The target is a histidine phosphatase family protein from an unclassified Acinetobacter.

Target sequence: MLYLDFLRHGETSLSHTLRGKTDDALTAKGWMQMQSTLRQAEQVSQAWDVIYSSPLQRCRLFAEQWAEQKQLPLFIEPNLQEMDFGEWEAQPTERLYQLFPDELAQFWQTPLSFTPPQAESLLVFKSRVLKSVERLTQQMHTQGWTCALIISHAGVIKLLKCQALKQHDNDLLKMSAELGQLNCFVFTQGQLQFIQSEDV

Starting minibinder sequence: MSIKEIIEEFEEFVREYRDLFSEEFMREAEEILEKFRRHHSDDDDDDEYDNLNLLNEIYRLFKKHGLPPLWELFIRRVR

Predicted complex (target, then binder):
């Protein structure tokens, strides 16, 4: 039984845009959001043996500092990067709806049926994220680690919620993944289960 | 633009153009507003997904009722 606790990065400098490969930075507020969440988790005896992080700076820089402070091993997982949104990256959300309302509505409701221009498809994204989870869980077993902190992105967490809750892949954008919050999973017998703290 | 500002713009727009909307449109518009007010009443940390969720609901409402010109007028007000 492995505990996989996914932390979504906090607020960034390009808030209110879609960002996949765009390597924007945490704001001071975003940093404090993540720190506050982890300190609260420690107060209820939640502790980790290892840290995994997306390579993007909004995850990685925080992960590096937290790992150093807690003297925990840290591994960078390239396949835990956010979905690449291609030409839609770094544009205000209202402008995307002004320019591409039908396309954006299609992506939002059935992301399997539409890939934004120059973006990665949902199937490619799903494949690489699940391969990363398989790889890190194998490493955890080999090293005798049972509790991982994984610092990543909304799209990754939403996808894993679909997997754990056995929802259709098109329901990805209906899953919650709040800024700077933990999303806790249990991995047992090759299956993910989501630990719901509060369902609203 | 924050989700609170998008909500306020939609409220104002619907009120301003009230005579152009059916009672069914008005009921569905109020359902959308109620849903998003409850989840965002305290101006918490909204993100791009919150904004896109709301805009998706509003766009679908206009499209369902055959009102693309009014959608275009509305979305230009969201800055």
């Amino acid at each position: 039984m492995l505990y996989l606790d996914f932390l979504r990065h906090g607020e960034t400098s390009l808030s209110h845009t879609l960002r996949g490969k765009t390597d924007d930075a945490l704001t001071a507020k975003g940093w404090m959001q993540m720190q506050s969440t982890l300190r609260q988790a420690e107060q209820v005896s939640q502790a980790w043996d290892v840290i995994y992080s997306s390579p993007l700076q909004r995850c990685r820089l925080f992960a590096e500092q937290w790992a150093e402070q807690k003297q925990l091993p840290l591994f960078i997982e390239p396949n835990l990067q956010e979905m690449d949104f291609g030409e839609w990256e770094a544009q205000p959300t209202e402008r995307l709806y002004q320019l591409f309302p039908d396309e954006l509505a299609q992506f939002w409701q059935t992301p399997l049926s539409f890939t934004p221009p120059q973006a990665e498809s949902l199937l490619v994204f799903k494949s690489r994220v699940l391969k990363s989870v398989e790889r890190l869980t194998q490493q955890m077993h080999t090293q005798g680690w049972t509790c991982a902190l994984i610092i990543s992105h909304a799209g990754v967490i939403k996808l894993l919620k679909c997997q754990a809750l056995k929802q259709h892949d098109n329901d990805l954008l209906k899953m919650s993944a709040e800024l700077g919050q933990l999303n806790c999973f249990v991995f047992t017998q090759g299956q993910l289960q989501f630990i719901q703290s509060e369902d609203v | 633009m924050s989700i609170k500002e998008i909500i306020e713009e939609f409220e104002e727009f619907v009120r301003e153009y009230r005579d152009l909307f059916s009672e069914e449109f008005m009921r569905e518009a109020e359902e959308i507003l109620e849903k998003f007010r409850r989840h965002h009443s305290d101006d918490d940390d909204d993100d791009e997904y919150d904004n896109l969720n709301l805009l998706n609901e509003i766009y679908r409402l206009f499209k369902k009722h055959g009102l693309p010109p009014l959608w275009e007028l509305f979305i230009r007000r969201v800055r």

All structures and effects on binding described here come from computational prediction, not from experiment.

The first variant applies D46E/N56R/Y59F to the starting design, the initial baseline. Binder D46 grazes target H16 and L179, N56 hydrogen-bonds to target Y97 and rests against W108, and Y59 lies across target Y97, P101, D102 and A105, hydrogen-bonding to D102. Predicted affinity is much lower. No reliable bound arrangement emerges, so the loss cannot be traced to one substitution.

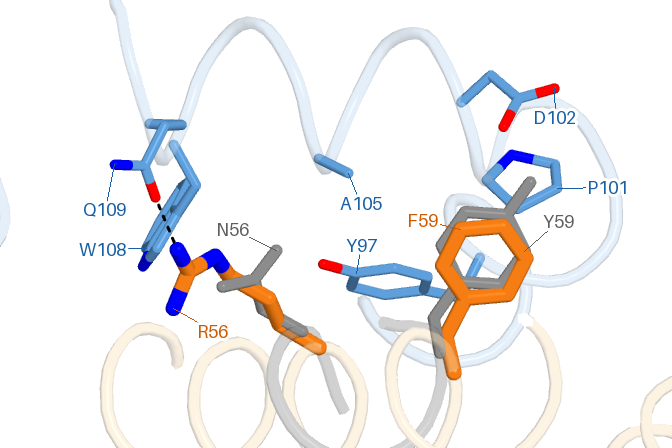
Y59F and N56R near target Y97, D102 and W108, with old side chains gray, new ones orange and target residues blue. In every panel, a dashed line is a polar contact in that particular model; the text counts only contacts that most of the models share.

D47A removes a binder loop carboxylate that forms a salt bridge with target R8, touches L179 and sits near the like-charged E178. Predicted affinity drops sharply. Alanine keeps the L179 contact, and binder D46 picks up salt bridges to target R8 and K158, but these apparently cannot replace the bridge from position 47.

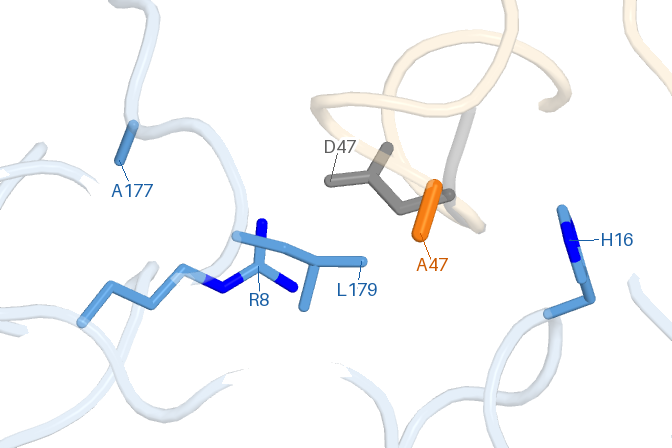
D47A beside target R8, H16 and L179.

D47N replaces the same R8-pairing aspartate with a neutral residue of similar shape. Again, predicted affinity is far lower. The asparagine hydrogen-bonds to target E178, while binder E48 loses contact with target H16. Together, these two variants suggest that the salt bridge is worth more than relief from repulsion by E178.

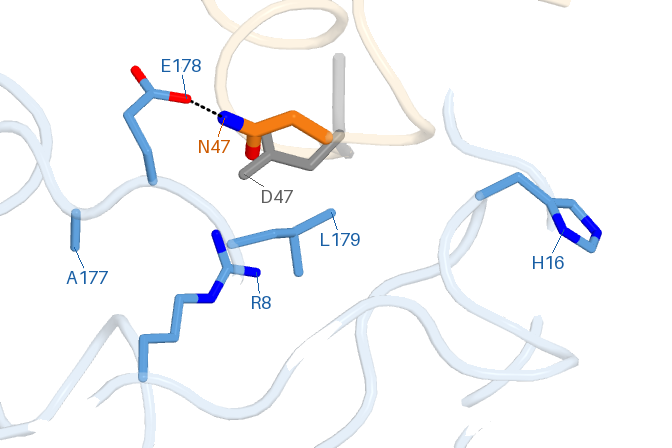
D47N with target R8, E178 and L179.

D46S/N56H changes the loop aspartate that brushes target H16 and L179, and the helix 3 asparagine that contacts target Y97 and W108. Predicted affinity is higher, and this becomes the baseline. S46 makes a backbone hydrogen bond to target H16. H56 keeps the asparagine's contacts, reaches target A105 and hydrogen-bonds to Q109, although binder R60 loosens against Q109. The imidazole plausibly fills this site better while still hydrogen-bonding, but either substitution could supply the gain.

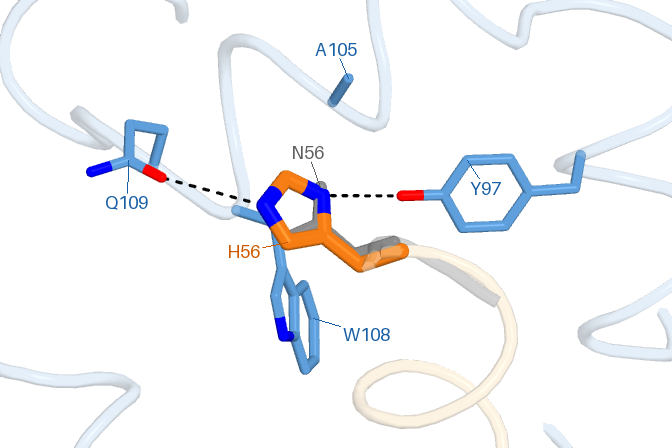
N56H among target Y97, A105, W108 and Q109.

Y49F takes the hydroxyl off a helix 3 ring nestled among target W108, A154, K158 and L173. The result is lower predicted affinity. Phenylalanine keeps all those neighbors and adds target L18, so the contacts do not explain the decline.

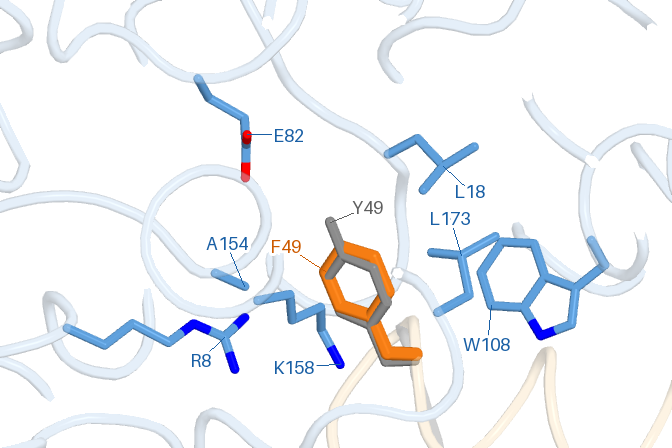
Y49F surrounded by target L18, W108, K158 and L173.

D47E/E48Q alters both binder acids that pair with target R8. E48, in helix 3, also bridges to target R19 and lies against H16 and T17. Predicted affinity is much lower, and the binder cannot be placed with confidence. Lengthening one acid and neutralizing the other may disrupt the arginine pairing, though their effects cannot be separated.

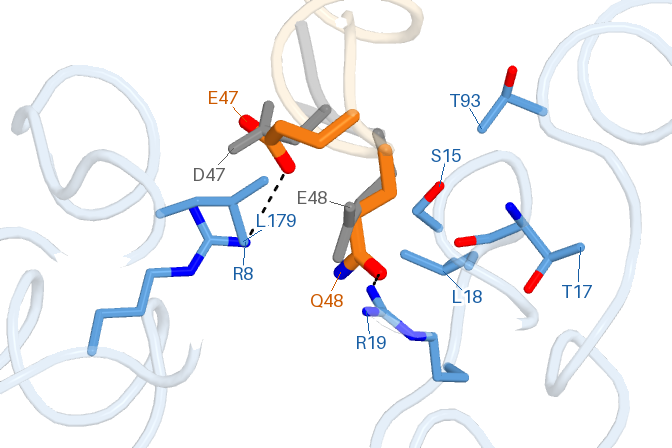
D47E and E48Q near target R8, T17 and R19.

K63R/R79K swaps basic residues: binder K63 forms a salt bridge with target D102, and the terminal R79 only skims target E94. This variant has lower predicted affinity than the baseline. R63 retains the bridge and K79 the faint contact, leaving no evident structural cause.

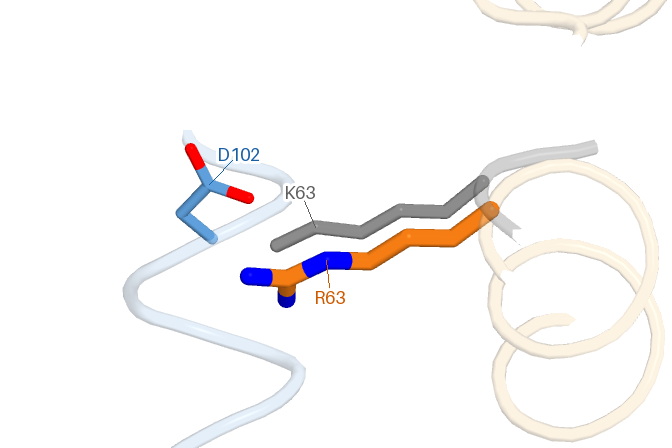
K63R beside target D102.

D45Q/Y59N changes a loop aspartate at the fringe of target K29, Q33 and L179, along with the helix 3 tyrosine covering target Y97, P101, D102 and A105. Predicted affinity falls steeply, with no dependable model of the complex. Losing the broad aromatic surface is a reasonable explanation, but D45Q may contribute.

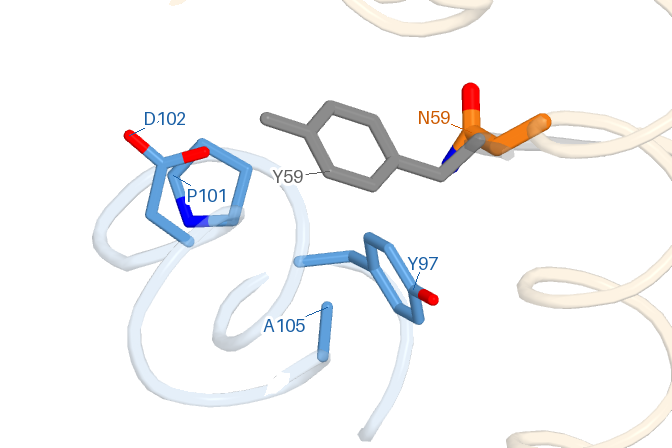
Y59N with target Y97, P101, D102 and A105.

R79E reverses the charge of the binder's last side chain, which lightly touches target E94. Predicted affinity is far lower. The glutamate finds no stable partner. Binder I6 and W71 gain contacts with target E94 and Q98, but binder D44, E48 and L52 lose theirs with target K29, H16 and Y97, respectively. Repulsion from E94 may shift the binder enough to disturb distant contacts.

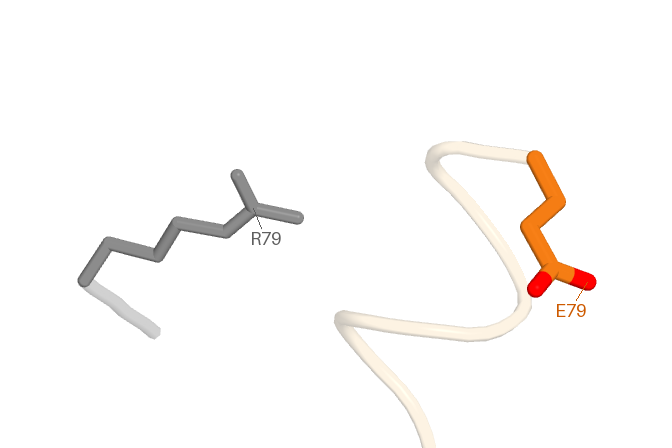
R79E with the old binder overlaid on the new pose and no target residue near enough to draw.

In D45E/N53D, the peripheral binder D45 grows longer, and N53, a helix 3 residue hydrogen-bonded to target W108, becomes acidic. Predicted affinity is essentially unchanged, so the baseline stands. D53 keeps the bond, E45 grazes target E178, and binder Y49 gains a hydrogen bond to target E82. Either an amide or a carboxylate can accept a bond from tryptophan, which may explain the tolerance.

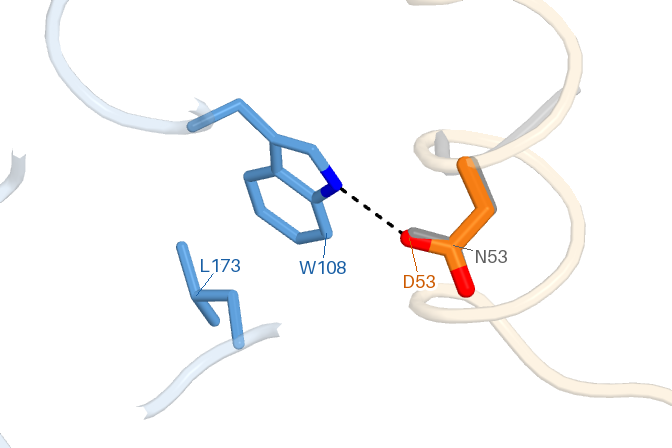
N53D near target W108 and L173.

L55H/R60M replaces two helix 3 residues, a leucine lying against target E94 and Y97 and an arginine just reaching target Q109. Predicted affinity comes out lower. H55 keeps the leucine's partners, M60 brushes target A105 and Q109, and binder M1 and N53 gain packing against target E94 and W108. Histidine may be too polar for this spot, but the contacts reveal no clear loss.

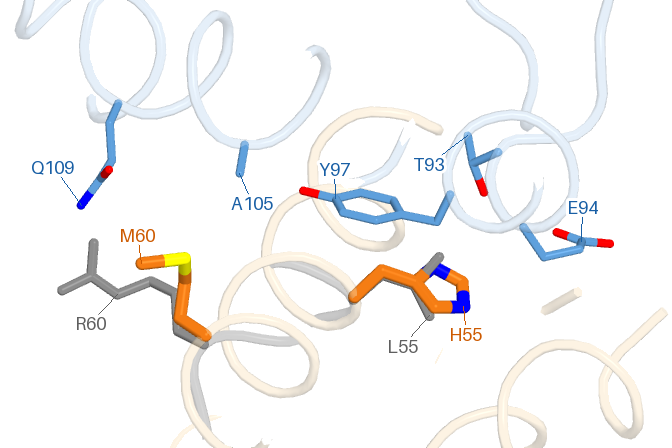
L55H and R60M with target E94, Y97, A105 and Q109.

L55N/K63A puts a small amide in place of that leucine beside target E94 and Y97, and removes the lysine paired with target D102. Here predicted affinity is much lower. N55 holds only Y97 and A63 has no steady contact, although binder Y49 and I75 gain hydrogen bonds with target E82 and Q98. Reduced nonpolar packing, the missing salt bridge or both could be responsible.

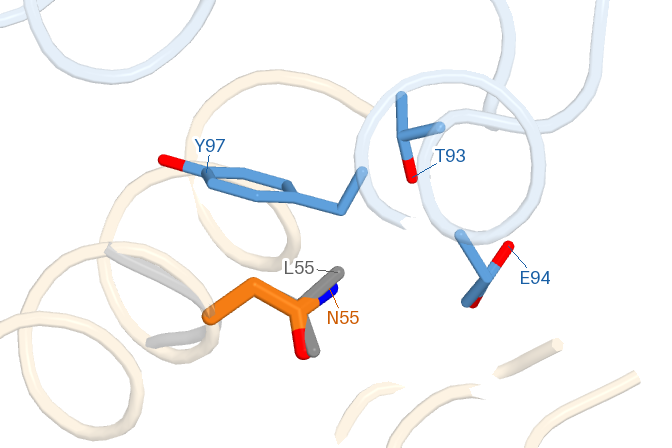
L55N beside target T93, E94 and Y97.

R79N gives the terminus a short, neutral side chain where arginine skims target E94. Predicted affinity rises, making this the new baseline. N79 hydrogen-bonds to Q98 and to the backbone of E94 and R95 on the target, settling against E94 and Q98. Binder L55 and W71 also gain contacts with target T93 and P101. The compact amide seems to fit this target helix better than the longer, charged side chains.

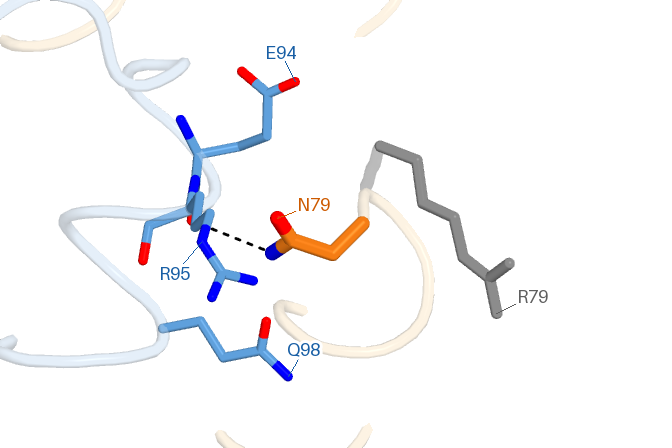
R79N with target E94, R95 and Q98.

S2A/Y49F/W71Y changes a serine that grazes target H16, the tyrosine among target W108, A154, K158 and L173, and a helix 4 tryptophan resting on target Y97 and P101. Predicted affinity is higher, and all three substitutions enter the baseline. A2 remains marginal, F49 keeps the same neighbors, and Y71 hydrogen-bonds to the backbone of target Y97. Since Y49F alone was unfavorable earlier, that new bond is a plausible source of the gain, but no variant isolates it.

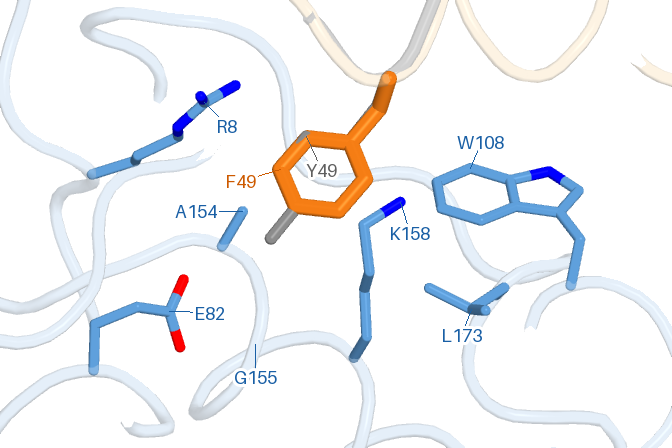
Y49F among target W108, A154, K158 and L173.

A2S/H40F restores serine where binder A2 brushes target H16, and replaces a loop histidine that has no consistent target contact. Predicted affinity is far lower, and the binder's placement becomes uncertain. Such sparse contacts do not account for the loss, which might reflect a change in the binder's own conformation.

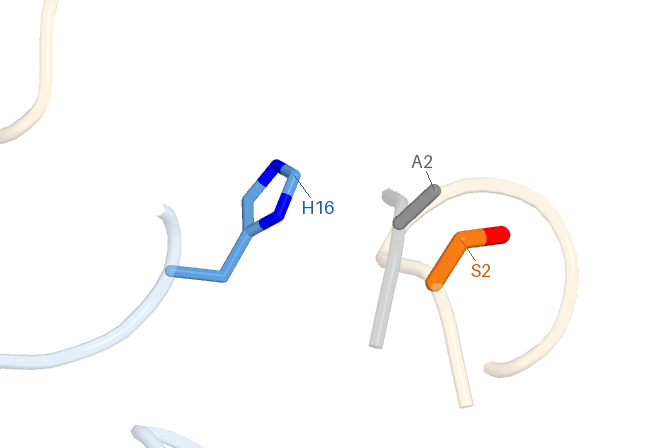
A2S near target H16, with the variant overlaid on the earlier design's pose.

D44N/H56D/I75D alters three parts of the binder. Loop residue D44 has a backbone hydrogen bond to target K29, H56 bonds to target Y97 and contacts A105 and W108, and I75 in helix 4 leans on target Y97 and Q98. Predicted affinity is much lower. N44 and D75 disengage, while D56 keeps W108 and bonds to Q109 but gives up Y97 and A105. Among other rearrangements, binder L52 also leaves Y97. Short, charged side chains probably cover this aromatic region poorly, though no single substitution can be blamed.

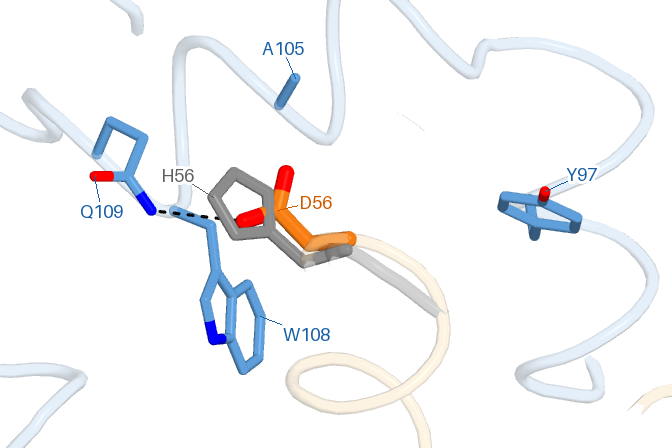
H56D with target Y97, A105, W108 and Q109.

The best design carries S2A/D46S/Y49F/N56H/W71Y/R79N. Its interface is confidently modelled, and its predicted affinity is much higher than that of the starting design.

Final sequence: MAIKEIIEEFEEFVREYRDLFSEEFMREAEEILEKFRRHHSDDDDSDEFDNLNLLHEIYRLFKKHGLPPLYELFIRRVN

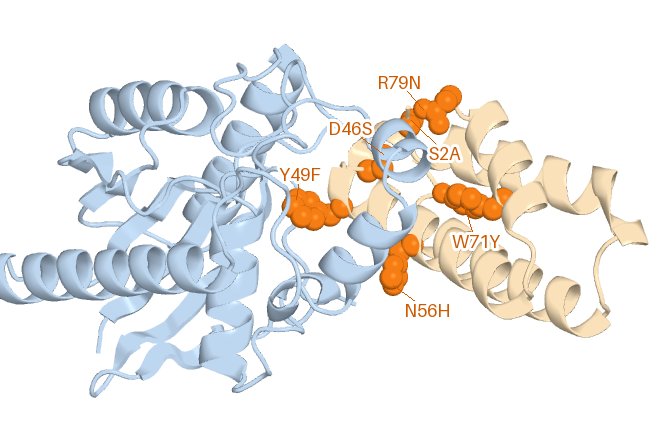
The final complex, with the target pale blue, the binder pale orange and side chains that differ from the start as orange spheres.

For this target, the predictions favor a binder with aspartate at 47 and glutamate at 48 facing target R8 and R19, with the clearest evidence for D47. They also favor broad coverage around target Y97 and W108: an aromatic ring at binder position 49, leucines at 52 and 55, histidine at 56, tyrosines at 59 and 71, and isoleucine at 75, with K63 pairing with target D102. Most of these preferences rest on combined substitutions, and that for L52 on contacts alone. At the binder's terminus, asparagine is favored for hydrogen bonding to target E94, R95 and Q98. The predictions argue against neutralizing binder D47, placing an acid at 79 and, less certainly, trading the larger side chains around target Y97 for small polar or charged ones.